Engineer: The target is shikimate kinase from Candidatus Pelagibacterales, possibly just one domain of it: MNSNKNLVFLGMMGSGKSSIGAMVSKQLNIPFIDIDNLIEEHAGMTISEIFKVNGEAYFRNLEEKITIKSLKHKKVVVSLGGGSFINDKIRKDILKNHFSFWLDWDDLVLIKRIKGSKKRPLASNSTDLEIKAIINKRKKVYSKANFKINCNKLTKSEIVKTIIKTYGLN

The starting binder is this nanobody: ELQLVESGGGLVQAGGSLTVSCAASGFTLSTEIMHWSRQAPGKERELVATIEDDGITNYADTVKGRFTISRDNAKNTLYLQMNSLKPEDTAMYYCARLSDYFDFYKYWGQGTQVTVSG

Structure prediction before any mutation:
Amino acid sequence: MNSNKNLVFLGMMGSGKSSIGAMVSKQLNIPFIDIDNLIEEHAGMTISEIFKVNGEAYFRNLEEKITIKSLKHKKVVVSLGGGSFINDKIRKDILKNHFSFWLDWDDLVLIKRIKGSKKRPLASNSTDLEIKAIINKRKKVYSKANFKINCNKLTKSEIVKTIIKTYGLN
Amino acid sequence: ELQLVESGGGLVQAGGSLTVSCAASGFTLSTEIMHWSRQAPGKERELVATIEDDGITNYADTVKGRFTISRDNAKNTLYLQMNSLKPEDTAMYYCARLSDYFDFYKYWGQGTQVTVSG
């Protein structure tokens, strides 16, 4: 087991990155960093507001800086923002220096959770076809993660146990 | 600067065909999720067709078999070929780029009008 590597969780919104990450952090007794929360804390506004006020390119640059800085910690759990792994610089750093875990769910499960969410109104008001297109695009990049965790038919507790077992063997 | 400009709309008889196009600038169209939506007067905008970065297409049930979404990467242009047109297809047609980043922002063109007469 590499004691200096961070555990990095990635996946679609609705995949449980933050919830599972927090549970793994608690069980391993190591710190937890949620990138989206950290971006909002640094900006003093929500990510939706950042997009409206400053635009997508500004948000992408801010996300990159914050994520790279966060990855310089040692032995922490990091829940990535949904777009962080798309960034080539972030992805190369994670693949080289950390353990990455893709929380993989069936498309229908993700669509149902996204449409049921009140936290992300543009996403929850999107059509099934739009959401599926985004899921399919993201899978091509998320599949590059070190570990794919099949979350289907598992409880959060079972997912956490699987991750910790995988972490202990590596 | 991201820009989407639709064109090719017009008046067409029921049963006829029409192709609308969307010229994109400020980004590479082929690396994005693109779609056509339409809005008839007094109705909500509805998704018509999508094309993914890998070329996979999807269609609303109301247009399946009649409409084809495609792109020309060399011209950075999106197309919608509409066949067997019905008066119900009368709408303003919009091309859009769907951001796959946080909260799925959509970037819209100004639209092109398609009117189908019986």

How does it sit on the target?

Analyst: Every structure and outcome here reflects how a predictive model sees the interface, and none is a laboratory measurement. Numbering runs sequentially along each chain, without an antibody scheme.

The binder's CDR3 lays aromatic rings against the target: Phe102 meets target Ile47 and Phe51, while Phe104 sits among hydrophobic residues including target Met13, Ile114 and Ile134. Acidic binder residues from all three CDRs pair with target Lys137 and Lys140, and framework Leu47 rests on target Leu129.

Engineer: What happens with serine in place of the binder's Phe102, which touches target Ile47, Phe51 and Arg120?

Analyst: Predicted affinity is about the same, so the starting design remains the running best. Serine only grazes target Ile47 and Phe51, and binder Phe104 loses touch with target Met12. The phenyl ring seems dispensable despite its contacts.

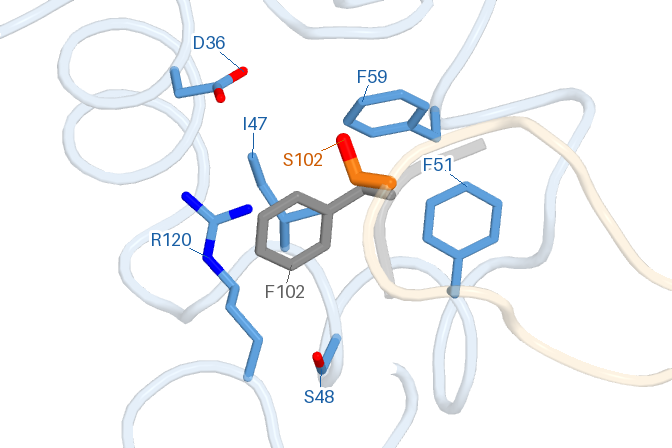
Serine in place of binder Phe102 near target Ile47, Phe51 and Arg120, with the old side chain gray, the new one orange and target residues blue. Only one of the repeated predictions is pictured each time, with dashes for its possible hydrogen bonds; the description keeps to bonds found in a majority of the models.

Engineer: Binder Glu32 in CDR1 forms a salt bridge with target Lys137. Binder Asp103 in CDR3 touches target Arg120 and hydrogen-bonds to the backbone of Leu122 and Ala123. What about aspartate in place of Glu32 with isoleucine in place of Asp103?

Analyst: That design is expected to be a far weaker binder, and it cannot be placed reliably on the target. Aspartate has a shorter reach, and isoleucine's side chain cannot hydrogen-bond. Either substitution, or both, could be responsible.

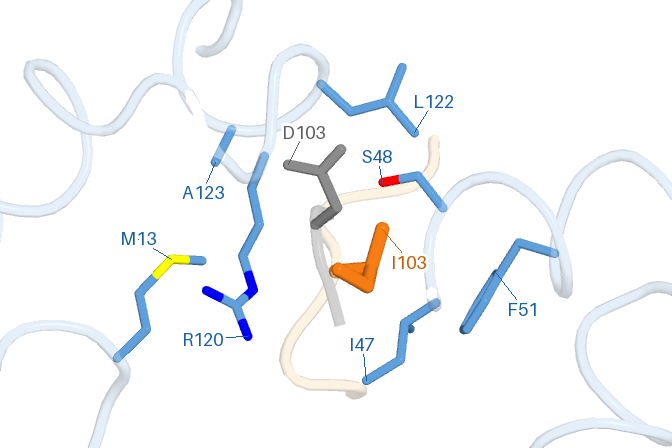
Isoleucine in place of binder Asp103, with target Arg120, Leu122 and Ala123.

Engineer: And methionine in place of Ile33, the CDR1 residue lying against target Ala133, Ile134 and Lys137?

Analyst: It is predicted to weaken binding greatly. No dependable arrangement of the complex emerges. Both residues are hydrophobic, so my inference is that this spot suits isoleucine's compact, branched shape better than a long, flexible chain.

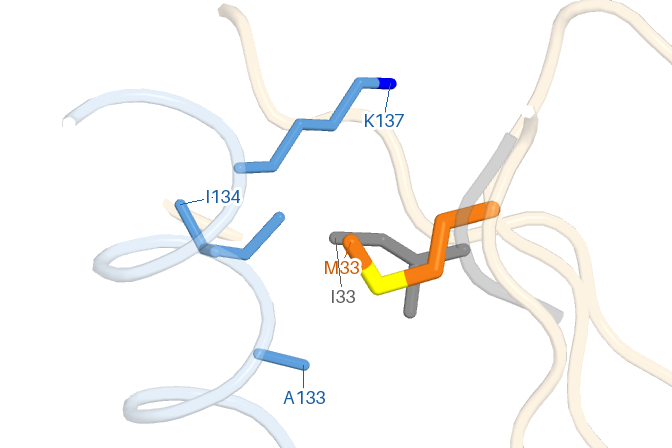
Methionine in place of binder Ile33, with target Ala133, Ile134 and Lys137.

Engineer: In CDR2, Asn58 rests on target Leu129. How does aspartate in place of Asn58 fare?

Analyst: Predicted affinity is lower, and the binder's placement becomes uncertain. The side chains are similar in size, which suggests a cost to putting a charge against the target's leucine.

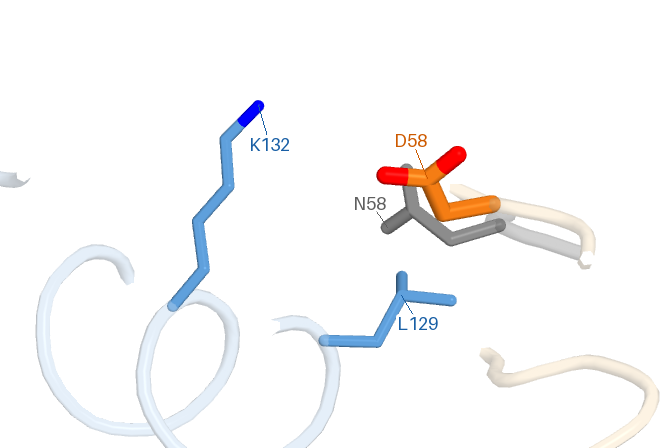
Aspartate in place of binder Asn58, with target Leu129 and Lys132.

Engineer: What about tyrosine in place of binder Phe102, against target Ile47, Phe51 and Arg120?

Analyst: This design is predicted to bind more tightly and becomes the running best. Tyrosine keeps those contacts, and a backbone hydrogen bond to target Arg120 appears. Its hydroxyl may suit the polar surroundings of this patch, though no specific partner for it is evident.

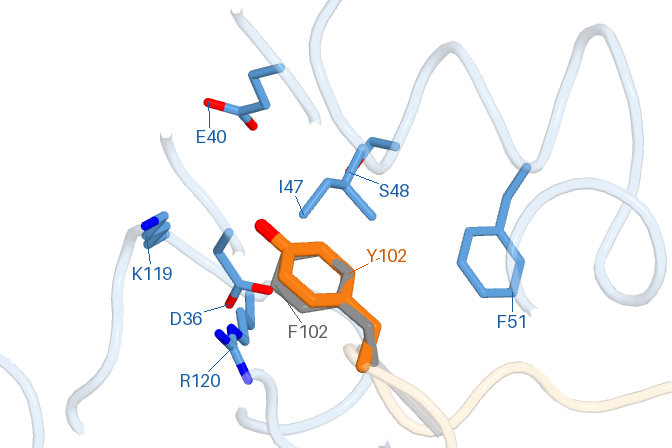
Tyrosine in place of binder Phe102, with target Asp36, Ile47, Phe51 and Arg120.

Engineer: With Tyr102 carried forward, what does tryptophan in place of Phe104 do? That CDR3 ring contacts target Met12, Met13, Ile114, Ala123, Ile131 and Ile134.

Analyst: It is expected to hurt, so the running best is unchanged. Tryptophan touches the same residues, and the contacts do not explain the loss. The larger ring may fit less comfortably in this particular version of the loop.

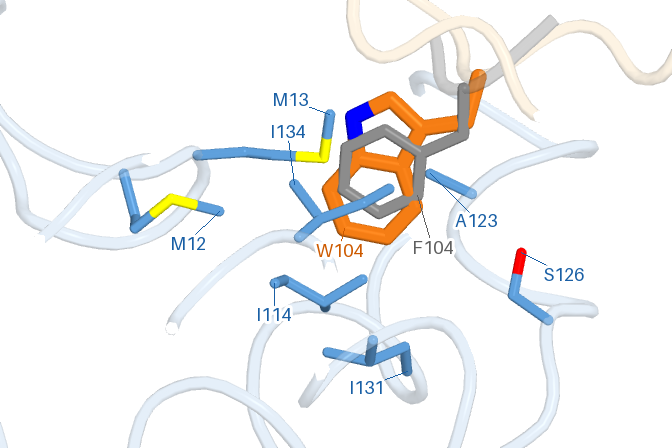
Tryptophan in place of binder Phe104, with target Met12, Met13, Ile114 and Ile134.

Engineer: Leu29 in CDR1 has no consistent contact with the target. What about isoleucine in its place?

Analyst: Predicted binding is essentially unchanged, and the substitution is not kept. Isoleucine also stays off the target. Binder His35 and Leu47 lose contacts with target Glu130, apparently at little cost.

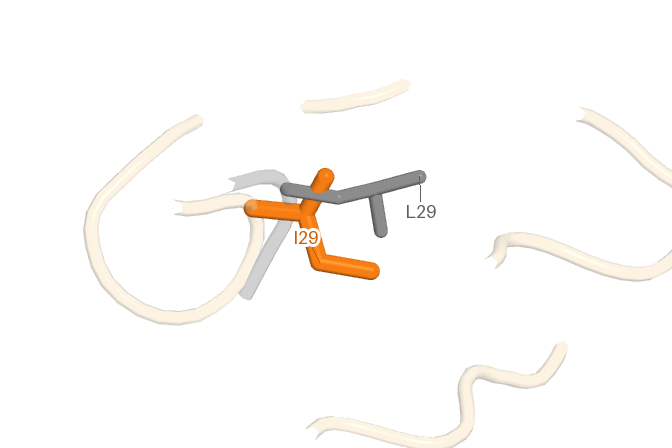
Isoleucine in place of binder Leu29, with no target residue near enough to draw.

Engineer: Take isoleucine in place of Asp53 together with phenylalanine in place of Tyr101. Asp53, in CDR2, touches target Lys137 and pairs with Lys140. Tyr101, in CDR3, lies against target Arg60, Gly83 and Ile86.

Analyst: The pair is predicted to weaken binding. Isoleucine still touches target Lys137 but loses the salt bridge. Phenylalanine contacts target Phe51 and Phe59 instead, while binder Tyr102 trades target Phe51 for Asp36. The lost charge and the rearranged rings are both plausible causes, and this design cannot separate them.

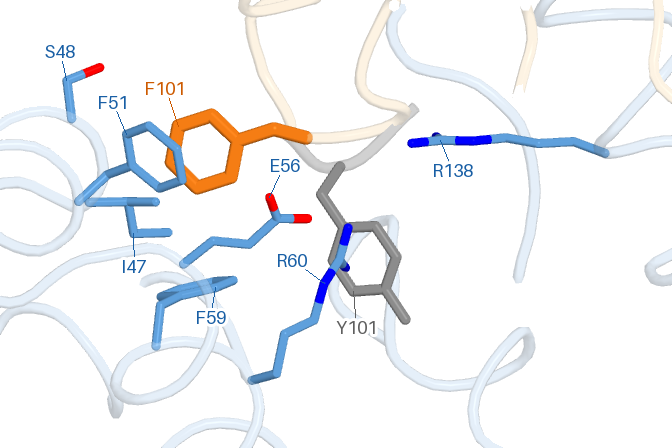
Phenylalanine in place of binder Tyr101, with target Phe51, Phe59 and Arg60.

Engineer: What about arginine in place of Ser30, a CDR1 residue with no lasting target contact?

Analyst: The design is expected to bind about as well, so serine stays. Even the long arginine finds no steady partner, which probably explains the indifference.

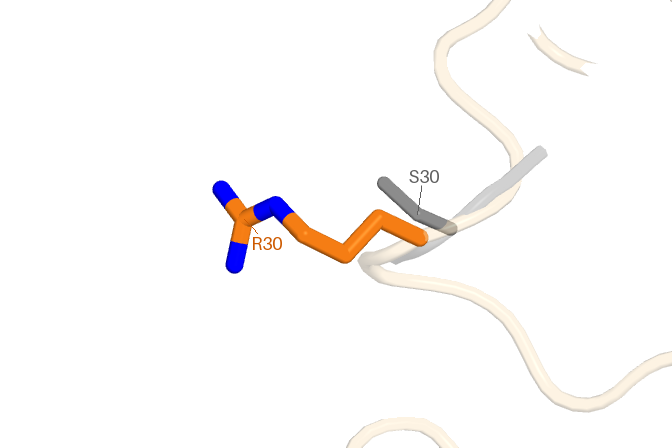
Arginine in place of binder Ser30, with no target residue within drawing range.

Engineer: His35 in CDR1 hydrogen-bonds to target Glu130. How does lysine in place of His35 do?

Analyst: Predicted affinity is far lower, with no trustworthy placement of the binder. Lysine could in principle pair with glutamate, but charge alone does not ensure a fit. Since the Ile29 design loses this hydrogen bond without penalty, the likelier problem is removing the ring or burying a flexible, charged chain.

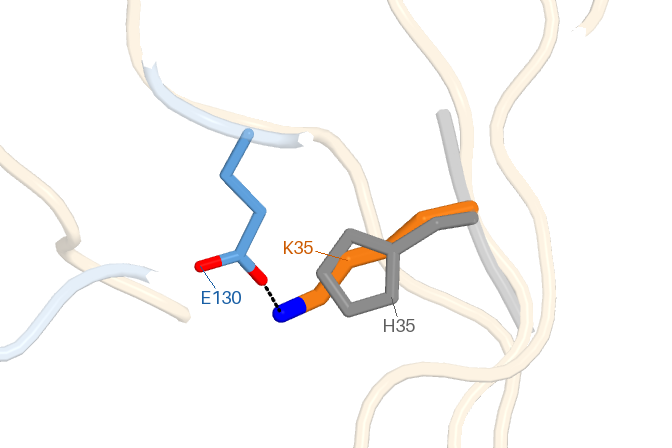
Lysine in place of binder His35, with target Glu130.

Engineer: And arginine in place of binder Glu32, the salt-bridge partner of target Lys137?

Analyst: That is predicted to bind far more weakly. The complex is too uncertain for contacts to be read, but reversing the charge probably turns attraction to the target's lysine into repulsion.

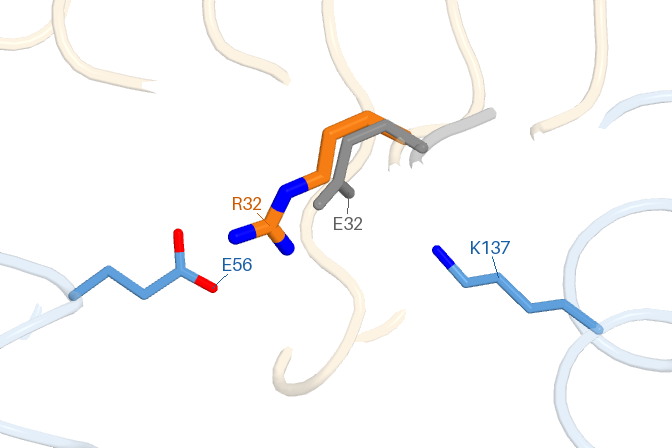
Arginine in place of binder Glu32, with target Glu56 and Lys137.

Engineer: Ser99 in CDR3 hydrogen-bonds to target Glu56. What comes of arginine in place of Ser99?

Analyst: It is expected to be a weaker binder. Arginine makes a salt bridge with target Glu56 but also approaches the positive Arg60. Binder Asp100 loses its salt bridge to target Lys137, and binder Phe104 loses target Ile114. Repulsion and a disturbed loop seem to outweigh the new pairing.

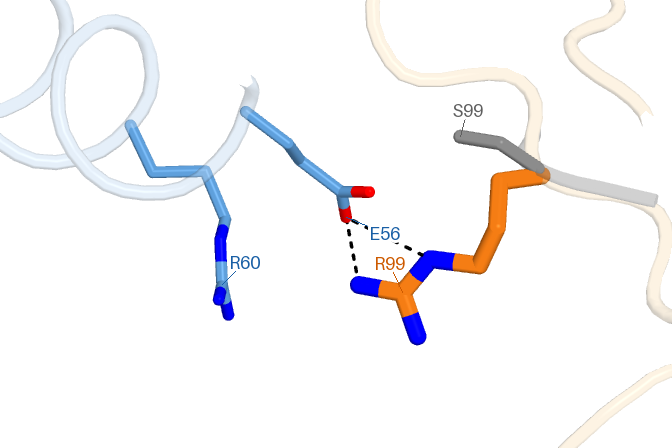
Arginine in place of binder Ser99, with target Glu56 and Arg60.

Engineer: What about leucine in place of Asp54, which reaches from CDR2 to form a salt bridge with target Lys140?

Analyst: The substitution is expected to hurt. Leucine still lies against the lysine but cannot pair with its charge. That is the likely cost, even though binder Tyr101 gains contact with target Phe51.

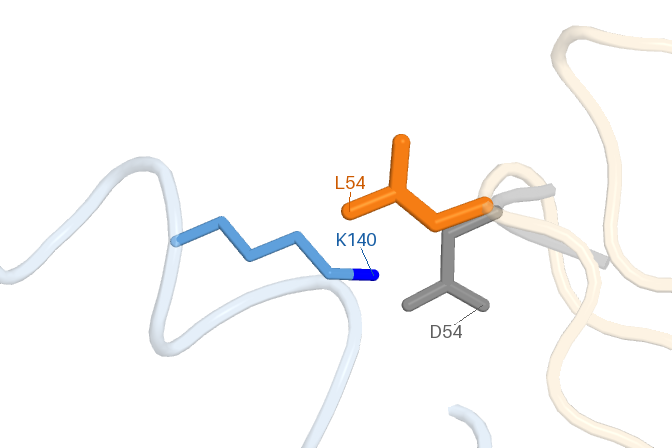
Leucine in place of binder Asp54, with target Lys140.

Engineer: Consider tryptophan in place of Phe104 with arginine in place of Lys106, both in CDR3. Phe104 occupies the target's pocket around Met13 and Ile114, and Lys106 pairs with target Glu130.

Analyst: Together they are predicted to strengthen binding, and both join Tyr102 in the running best. Tryptophan keeps the pocket contacts and adds target Ser126. Arginine keeps the salt bridge and adds hydrogen bonds to target Ser126 and the Leu122 backbone, while binder His35 loses its bond to target Glu130.

Tryptophan alone is predicted to hurt on the same background, so arginine appears to make the difference, probably because its guanidinium group can reach several partners. Without an arginine-only design, it is unclear whether tryptophan now helps.

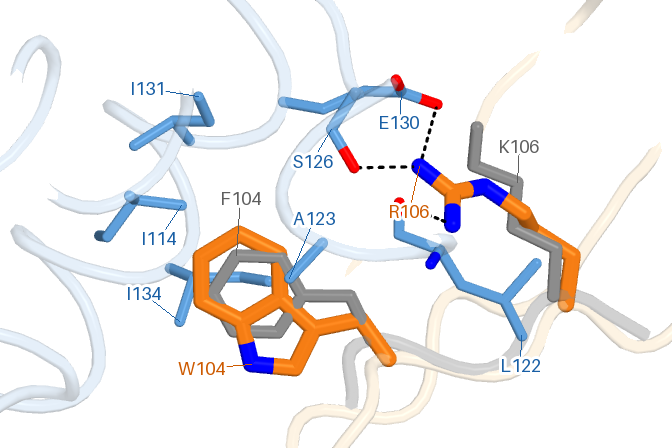
Tryptophan and arginine in place of binder Phe104 and Lys106, with target Ile114, Leu122, Ser126 and Glu130.

Engineer: From there, what about glycine in place of binder Asn58, which lies against target Leu129?

Analyst: Predicted affinity is higher, making this the running best. Glycine hardly reaches the leucine. Binder His35 regains its hydrogen bond to target Glu130, and binder Tyr101 loses a contact with target Glu56. Given the aspartate result, a polar side chain may be a burden here, and removing it may let neighboring residues settle.

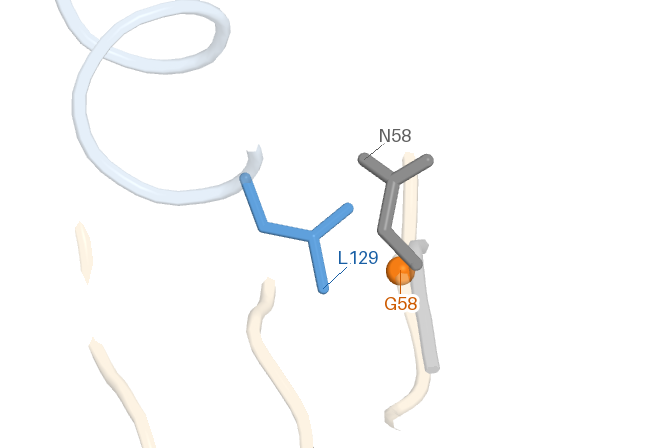
Glycine in place of binder Asn58, with target Leu129.

Engineer: Binder Tyr102 now touches target Ile47, Phe51 and Arg120. How does proline in place of Tyr102 fare?

Analyst: The design is predicted to bind more weakly. Proline contacts target Ile47, Phe51 and Phe59, with a backbone hydrogen bond to Arg120, and binder Tyr101 gains a bond to target Glu63. However, binder Asp100 loses its salt bridge to target Lys137 and its packing against Arg138. Since serine is tolerated here in the starting design, proline's constraint on the backbone is a likelier cause than the missing aromatic ring.

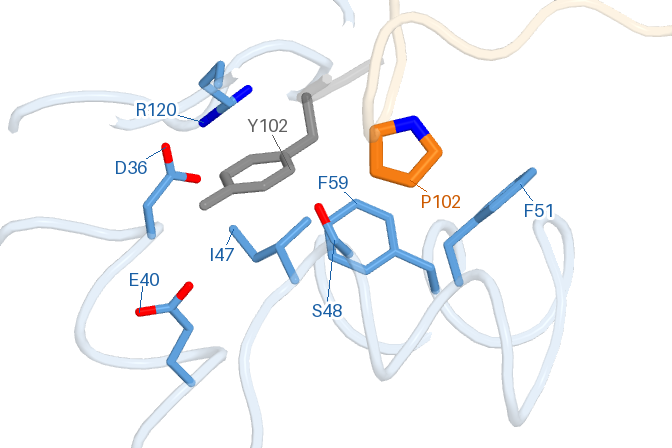
Proline in place of binder Tyr102, with target Ile47, Phe51, Phe59 and Arg120.

Engineer: What about isoleucine in place of both Thr31 and Arg106? Thr31, in CDR1, has a backbone hydrogen bond to target Lys137, and binder Arg106 engages target Leu122, Ser126 and Glu130.

Analyst: That is expected to hurt badly, and no reliable bound arrangement emerges. Isoleucine cannot reproduce arginine's polar interactions, a plausible cause, but the substitution at Thr31 may also contribute.

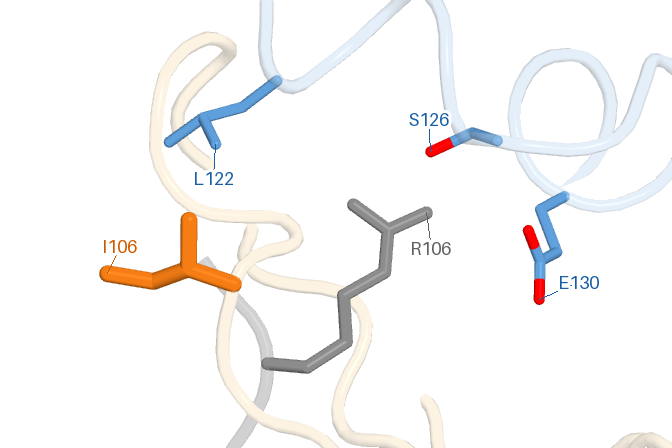
Isoleucine in place of binder Arg106, with target Leu122, Ser126 and Glu130.

Engineer: Which design is best overall?

Analyst: The one with glycine in place of Asn58, tyrosine in place of Phe102, tryptophan in place of Phe104 and arginine in place of Lys106. It is predicted to bind far more tightly than the start, with a confidently modelled interface: ELQLVESGGGLVQAGGSLTVSCAASGFTLSTEIMHWSRQAPGKERELVATIEDDGITGYADTVKGRFTISRDNAKNTLYLQMNSLKPEDTAMYYCARLSDYYDWYRYWGQGTQVTVSG

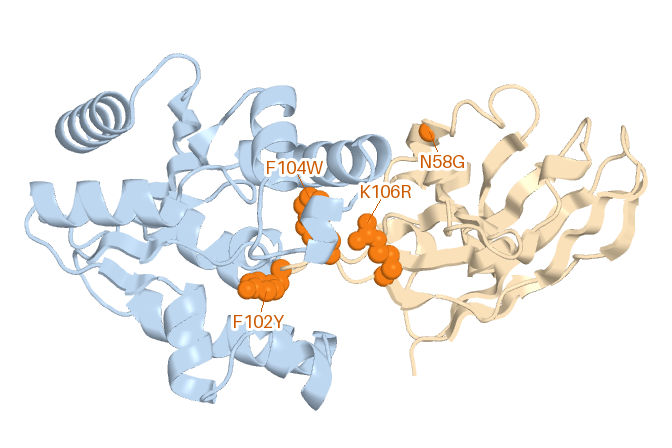
The whole final complex, with the target pale blue, the binder pale orange and side chains that differ from the start as orange spheres.

Engineer: What does this target want from a binder?

Analyst: The predictions favor a CDR3 with tyrosine at 102, an aromatic ring at 104 in the hydrophobic pocket, and arginine at 106 linking target Leu122, Ser126 and Glu130. Tryptophan at 104 has support only alongside that arginine. They also favor acidic residues facing target Lys137 and Lys140, most clearly binder Glu32 and Asp54, with less direct evidence for Asp53 and Asp100. Elsewhere on the binder, they favor keeping Ile33, His35 and the small Ser99, and using glycine at 58.

They disfavor reversing or removing those acidic charges, long flexible side chains at binder positions 33, 35 and 99, aspartate at 58 and proline at 102. Binder positions 29 and 30 tolerate the substitutions tried but offer no predicted gain.